Scientist: Our target is a bacterial Ig-like domain-containing protein from Gordonia. The site combines a stretch near its N-terminus with strands and a loop toward its C-terminus, and the binder is an 86-residue minibinder.

The target sequence is: MTAALAAGAGAVTIALAAPASATVDVPQATPGLGGKFATTCTYDIAVPVSGVGATNPVTLRDGSVTVGTVVPVAGKATFKWTPSTAGSHNLTAIQFRNPFSPSVKTLSNIPVSQGLNLGSLCLAL

The starting binder is: QEPLTGVDATAKKDGDKYIIDFTFEDGDTATLTAPISEFTDNIGTFTATVKAADDNEFISTIPIKKDDNDKFSLLGWQPNPDVIIN

Modelled complex:
């Protein structure tokens, strides 16, 4: 359930007739060579979208860092993701179906190794 | 800036405030209570902190126009998911 608090001079109360359906689904990440993710290597991330508001922009974040904001095409928002740090990453998709109702889904605990980008080949080390 | 489609706004006066009810095509409703004095040149701009199911918080900016016939509309908005308030 989504709730809103107004800042400034106004006050906002949200009433939902039923629990809001999510407009984004969990991001799907296609790993590289050896089924791995590595820094300096670029991967395709697809975020499926559905329902009312599904054509609104989708933002993808890696932790607190914005990867991009795109308008979905054919039921998907697609991103190019190049992780800059090794370790565990969380990819979060965010779509507002209206100004008061964000839909959020996270692909959690993605292991990322140090990488070596050789141009036509990108290696997890 | 053009009114946003897919939302109806209706309002009533209650003393020195407007009570503005938004009805979205997705079935959501929201009520904003706004002092009449916050409308300058028939426009009031308000901010709302919204919380997703994962406890992340976002700021949504809500520009509202009151026309010469006291009809209210929500102007176009651009979501800003970059801001998190704990």
């Amino acid at each position: 359930m989504t709730a809103a608090l107004a800042a400034g001079a106004g006050a906002v109360t949200i009433a939902l007739a039923a629990p809001a359906s999510a407009t984004v689904d969990v991001p799907q990440a296609t790993p590289g060579l050896g089924g791995k993710f590595a820094t300096t290597c670029t991967y395709d991330i697809a975020v499926p979208v559905s329902g009312v508001g599904a054509t609104n922009p989708v933002t993808l974040r890696d932790g607190s860092v914005t990867v991009g904001t795109v308008v979905p095409v054919a039921g998907k928002a697609t991103f190019k993701w190049t992780p800059s740090t090794a370790g565990s990453h969380n990819l979060t998709a965010i779509q507002f179906r209206n100004p008061f109702s964000p839909s959020v889904k996270t692909l959690s605990n993605i292991p990322v190794s140090q990488g070596l980008n050789l141009g036509s080949l990108c290696l997890a080390l | 800036q053009e009114p946003l489609t897919g939302v109806d706004a209706t309002a009533k006066k209650d003393g020195d405030k407007y009570i503005i009810d938004f009805t979205f095509e997705d079935g959501d409703t929201a009520t904003l209570t706004a002092p009449i004095s916050e409308f300058t040149d028939n426009i009031g701009t308000f901010t709302a902190t919204v919380k997703a199911a994962d406890d992340n918080e976002f700021i949504s900016t809500i520009p509202i126009k009151k026309d010469d016939n006291d009809k209210f509309s929500l102007l176009g908005w651009q979501p800003n998911p970059d801001v998190i308030i704990n």

How do they fit together?

Colleague: All the structures and binding outcomes here are computed, and none is measured. Binder strands 3 and 4 pair, backbone to backbone, with the target's N-terminal stretch. Binder F24, V50, F58 and W77 cover a largely nonpolar patch around target F96, P99, F100 and P102, while binder D26 and D28 form salt bridges with target R97.

Scientist: What happens with F24I, P35T, A48V and P81S together?

Colleague: That design scores far below the start. Originally, binder F24 rests on the target's N98–F100 turn, P35 and A48 touch the N-terminal stretch, and P81 has a backbone hydrogen bond to target R61. The variant has no reliable pose, so I can't say which substitution is responsible.

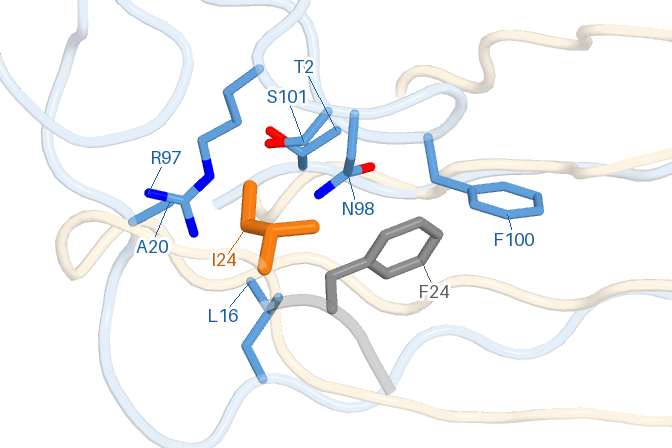
F24I overlaid on the earlier pose near target N98 and F100, with the old side chain gray, the new one orange and target residues blue. Only one of the repeated predictions is pictured each time, with dashes for its possible hydrogen bonds; the text goes by what most predictions agree on, which may be fewer bonds.

Scientist: And S60V alone?

Colleague: It scores about level with the start and isn't kept. On strand 5, serine hydrogen-bonds to the backbone of target P99, whereas valine lies against target F96. The lost bond and the new nonpolar contact may roughly cancel.

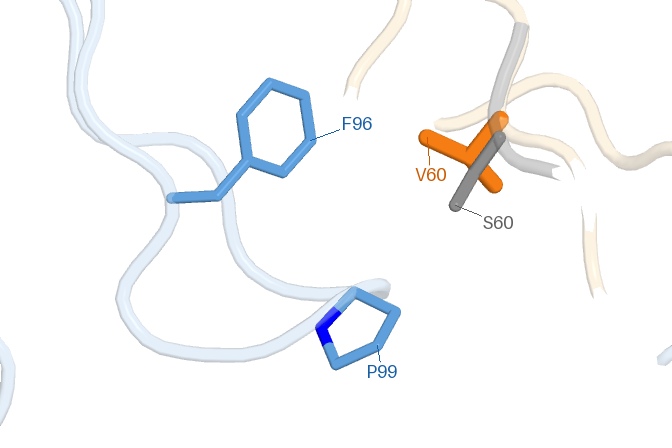
S60V beside target F96 and P99.

Scientist: What about F24W, D26Y, E38D and L74V?

Colleague: They are expected to hurt badly. Tyrosine removes the charge that pairs binder D26 with target R97, tryptophan adds bulk at the target's turn, and the other substitutions shorten side chains that touch target A9 and P99. Any could matter, as no dependable placement emerges.

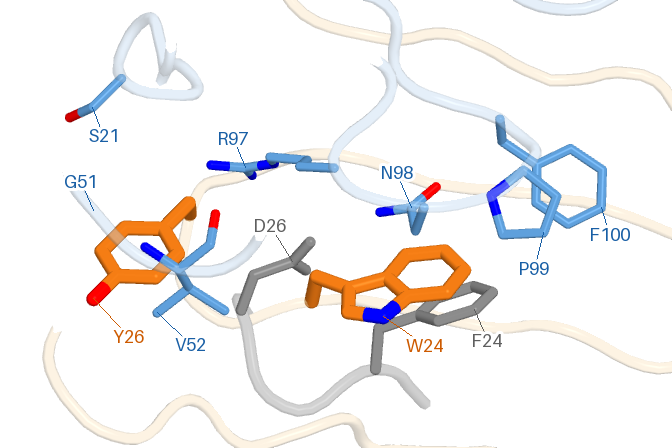
F24W and D26Y overlaid on the earlier pose near target V52, R97 and F100.

Scientist: How does F24L fare with D26S, V50M and P79I?

Colleague: It scores far below the start, with an uncertain pose. Binder 24 loses its ring and 26 its charge. Methionine may also be too long where binder V50 fits among target F96, F100 and P102, but these effects can't be separated.

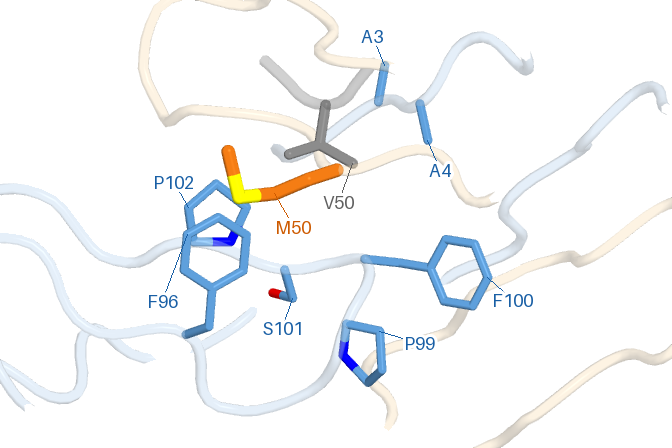
V50M on the earlier pose, among target F96, F100 and P102.

Scientist: Suppose we make T31I, T47K, F58E and D82V.

Colleague: That is expected to hurt. Binder F58, on strand 5, lies across target I94, F96, P102 and V104, where burying a glutamate would be costly. Without a trustworthy structure, that is only a suspicion.

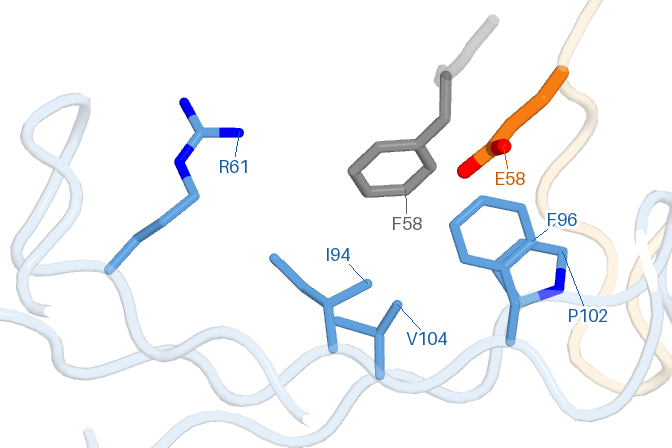
F58E on the earlier pose, facing target I94, F96, P102 and V104.

Scientist: What do the loop substitutions P81L and D82E do?

Colleague: The pair scores below the start. Binder P81 has its backbone bond to target R61, which D82 only grazes. The new complex is too uncertain to explain the drop.

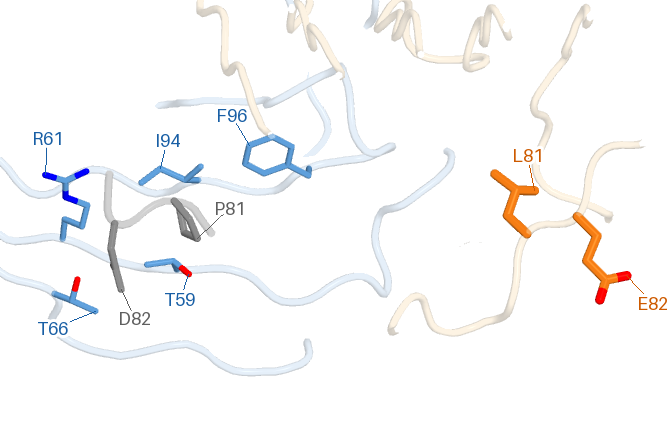
P81L and D82E overlaid on the earlier pose near target T59, R61 and I94.

Scientist: And F24T with F46M?

Colleague: These are expected to hurt a great deal, so the start remains the best design so far. No pose is convincing. Binder F46 hardly reaches target G10, so I suspect the small, polar threonine, which is unlikely to cover the target's turn as F24 does.

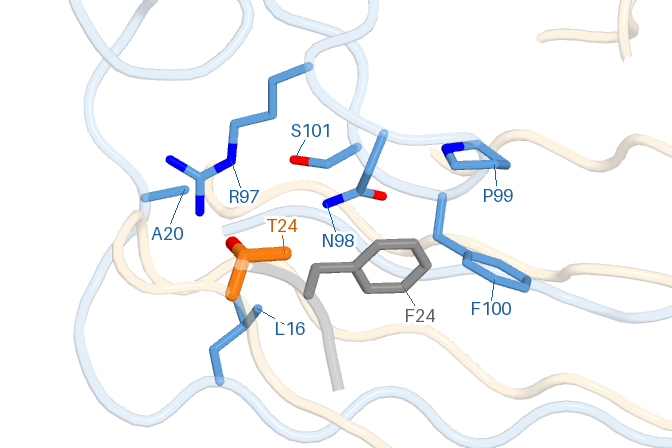
F24T on the earlier pose beside target N98, P99 and F100.

Scientist: What comes of A30H, A52D, S60V and P81L?

Colleague: This design scores above the start, and all four substitutions carry forward. Binder L81 keeps the backbone bond to target R61 and adds packing on target T59 and I94. Binder V60 meets target F96 and P99, while H30 and D52 keep their predecessors' partners. The pose shifts, bringing binder I62 onto target P99 and breaking binder D26's hydrogen bond to target N98. Wider nonpolar coverage may explain the gain, though no single substitution can be credited.

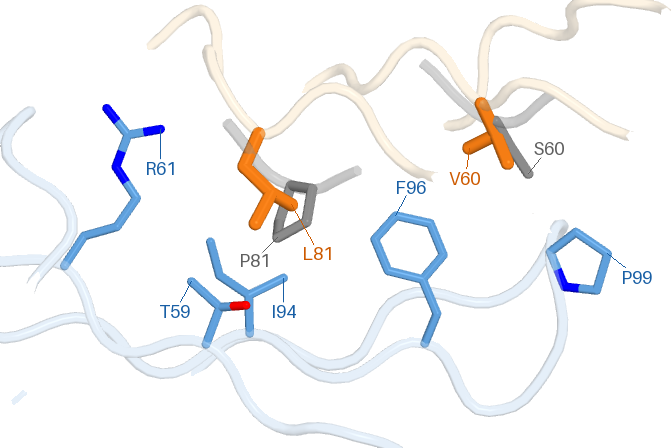
P81L and S60V with target T59, R61, I94, F96 and P99.

Scientist: From there, what about K51G and I62Q?

Colleague: They score below the best design so far. Binder I62 touches target P99 and F100, but glutamine keeps only P99 in a shifted pose. Binder 51 barely reaches the target either way. A polar amide may suit this patch poorly, or glycine may loosen strand 4.

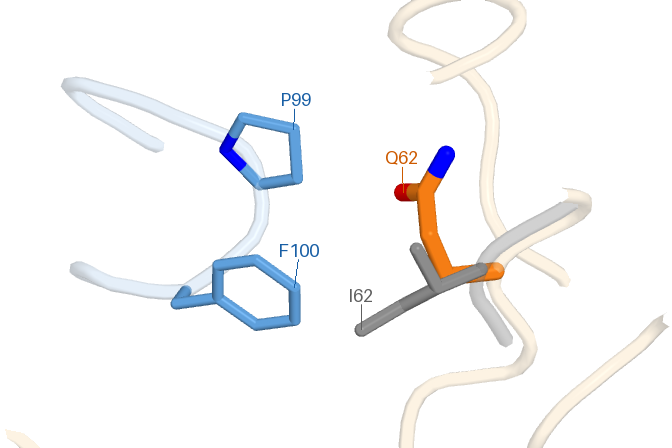
I62Q near target P99 and F100, with the old binder overlaid on the new pose.

Scientist: What does F24L do by itself?

Colleague: It is expected to hurt severely. Phenylalanine spans target N98, P99 and F100, whereas leucine reaches only N98. Binder D28 also loses its hydrogen bonds to target N98 and S101. Being nonpolar is apparently not enough: the broad ring may both cover the turn and steady the polar contacts beside it. That fits the earlier designs that replace F24.

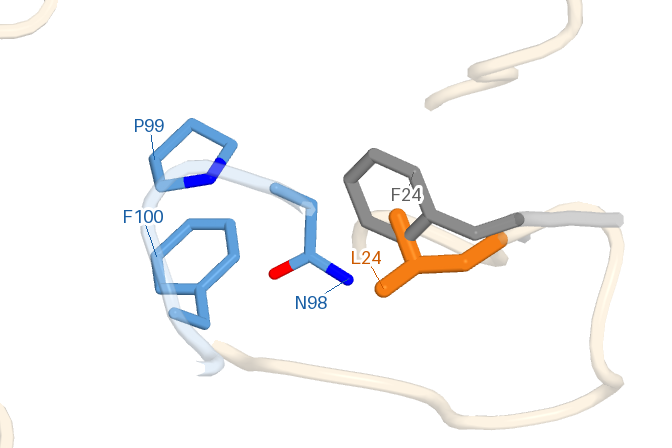
F24L against target N98, P99 and F100.

Scientist: How about E25A, V50Y, F58E and W77E?

Colleague: The result scores far below the best design so far and can't be placed reliably. Binder V50, F58 and W77 all touch target F96, while E25 has no steady contact. Adding charges and a bulky tyrosine around that ring probably disrupts the packing.

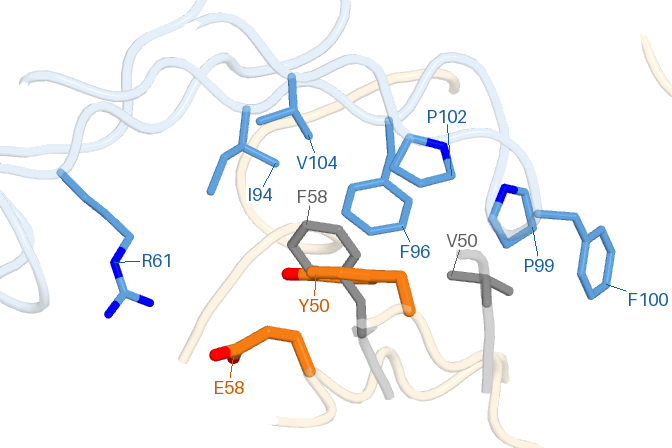
V50Y and F58E on the earlier pose near target F96, F100 and P102.

Scientist: And P63T with D82E?

Colleague: They are expected to help, and both are kept. Binder 63, on strand 5, has no steady target contact before or after, and E82 only brushes target R61 and T66. As the pose shifts, binder H30 gains a hydrogen bond to target S101, and binder T47 to the backbone of target A9. The effect may be indirect, perhaps because threonine restores the backbone NH that proline lacks.

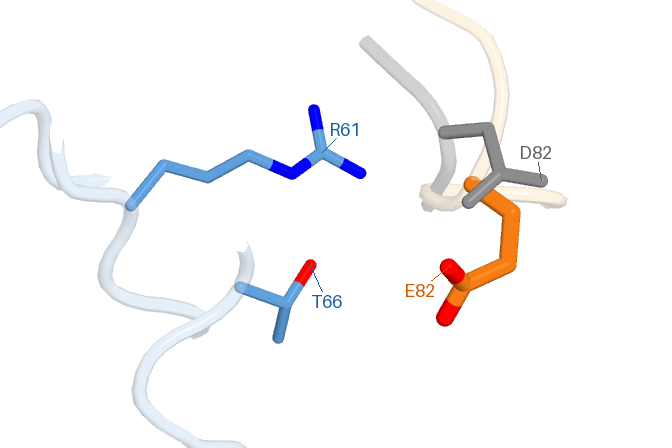
D82E near target R61 and T66, with the old binder overlaid on the new pose.

Scientist: What if we combine F24Y and F58L?

Colleague: That scores below the best design so far. Binder Y24 still covers the turn, but L58 loses target V104. The pose moves, and the hydrogen bonds just gained disappear, although binder D54 picks up a salt bridge with target K105. Reduced coverage at 58 is a plausible cause, but tyrosine's hydroxyl could contribute.

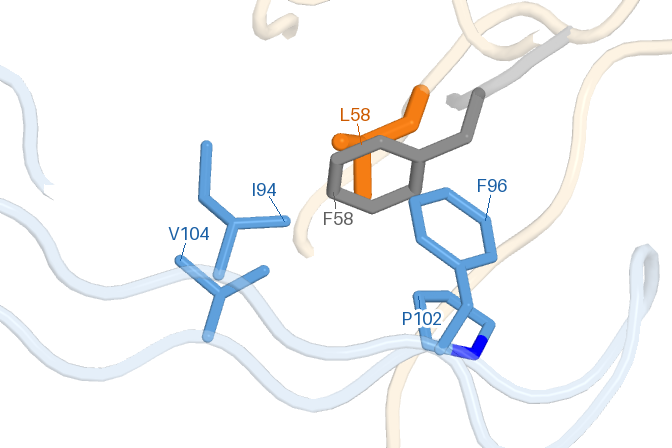
F58L beside target I94, F96, P102 and V104.

Scientist: How do D28H and F58I compare?

Colleague: They score far below the best design so far. Binder D28 hydrogen-bonds to target N98 and S101, which histidine merely skims. Binder I58 keeps target F96 and P102 but loses I94 and V104. The shifted design seems to give up both a polar anchor and nonpolar coverage.

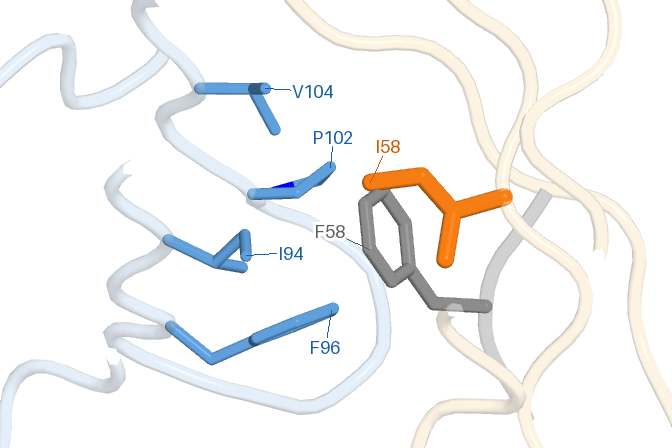
F58I with target I94, F96, P102 and V104.

Scientist: What about T33S, D52W, A53Q and F58Q?

Colleague: This set is expected to hurt greatly, and its pose is unresolved. Glutamine puts a polar group on the nonpolar surface under binder F58, and tryptophan might crowd target V104, which binder D52 touches. Neither effect is isolated.

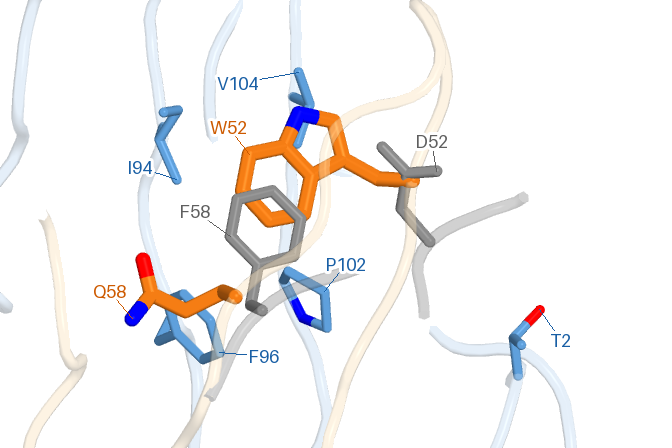
D52W and F58Q overlaid on the earlier pose near target F96, P102 and V104.

Scientist: And exchanging aromatics, with F58W and W77Y?

Colleague: The design scores below the best so far. Binder W58 keeps phenylalanine's partners and also reaches target R61. Binder Y77 still touches target N98 and P99, but trades packing on target F96 for a hydrogen bond to its backbone. That trade may be unfavorable, or the larger ring at 58 may drive the accompanying shift in pose.

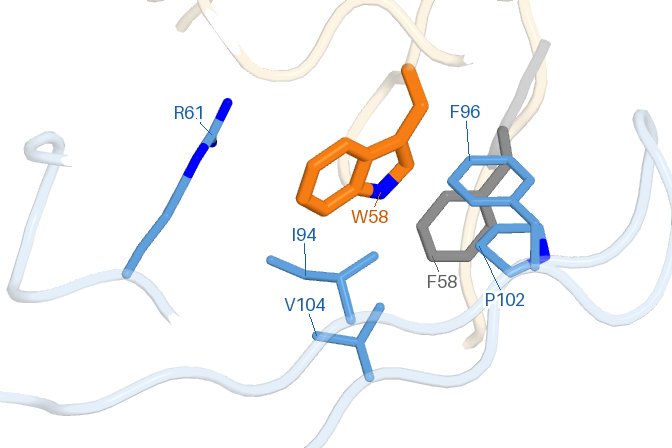
F58W among target R61, I94, F96, P102 and V104.

Scientist: What does I84E change?

Colleague: It scores about the same as the best design so far, and isoleucine stays. Binder I84 leans on target R61, while glutamate only grazes target S64, and binder T47 loses its bond to target A9. This loop position seems tolerant, perhaps because the charge can remain in water.

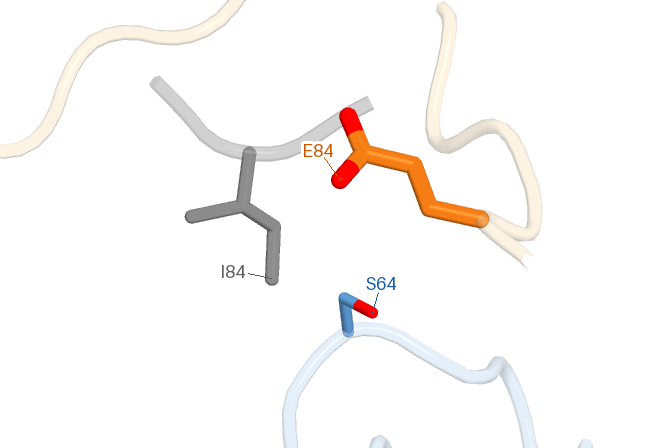
I84E near target S64, with the old binder overlaid on the new pose.

Scientist: And A48V alone?

Colleague: It is expected to help, and it is kept. On strand 4, alanine scarcely touches target A6 and A7, while valine settles against target A7 and I14. Its branched side chain suits a strand and probably fills spare room. The same substitution appears in the poorly scoring design with F24I, so a group's outcome needn't apply to each member.

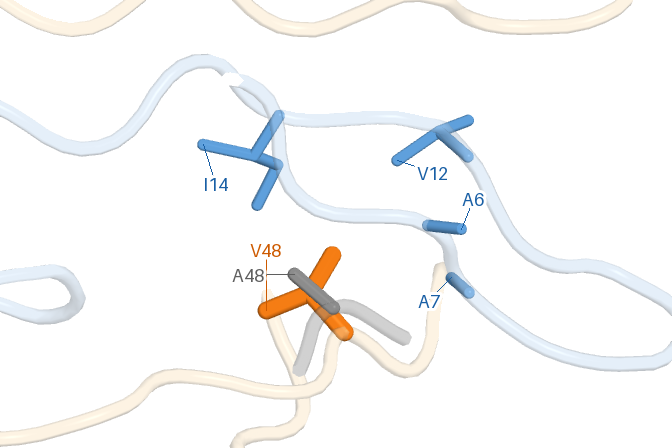
A48V with target A6, A7, V12 and I14.

Scientist: Which design is best overall?

Colleague: That one, carrying A30H, A48V, A52D, S60V, P63T, P81L and D82E. It scores far above the start, with moderate confidence in its predicted interface.

Its sequence is: QEPLTGVDATAKKDGDKYIIDFTFEDGDTHTLTAPISEFTDNIGTFTVTVKDADDNEFIVTITIKKDDNDKFSLLGWQPNLEVIIN

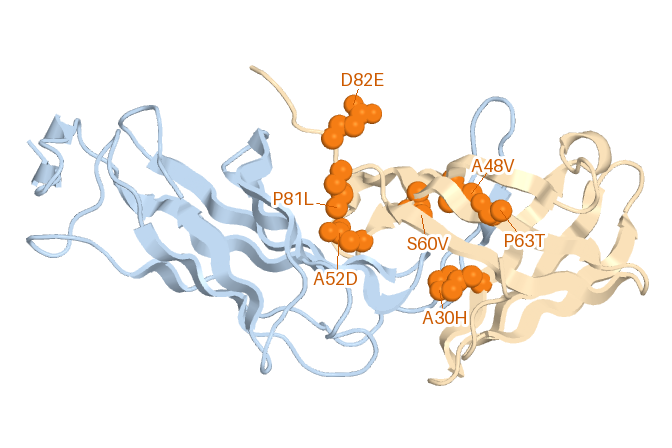
The final complex, with the target pale blue, the binder pale orange and side chains that differ from the start as orange spheres.

Scientist: So what does this target want from a binder?

Colleague: The predictions favor broad aromatic coverage of the patch from target I94 to V104. The clearest case is phenylalanine at binder 24, over the N98–F100 turn. Phenylalanine at 58 and tryptophan at 77 also look preferable, though that evidence comes from combined substitutions. Around them, binder V50, V60, I62 and L81 supply aliphatic packing, and valine at 48 is favored over alanine against the target's N-terminal stretch.

At the polar edge, the favored design keeps binder D26 and D28 paired with target R97, with hydrogen bonds from binder D28 and H30 to target S101. The predictions argue against shrinking the side chains at 24 or 58, removing those aspartates, or putting charged or polar groups at 58, 62 or 77, where the target presents a mostly nonpolar surface.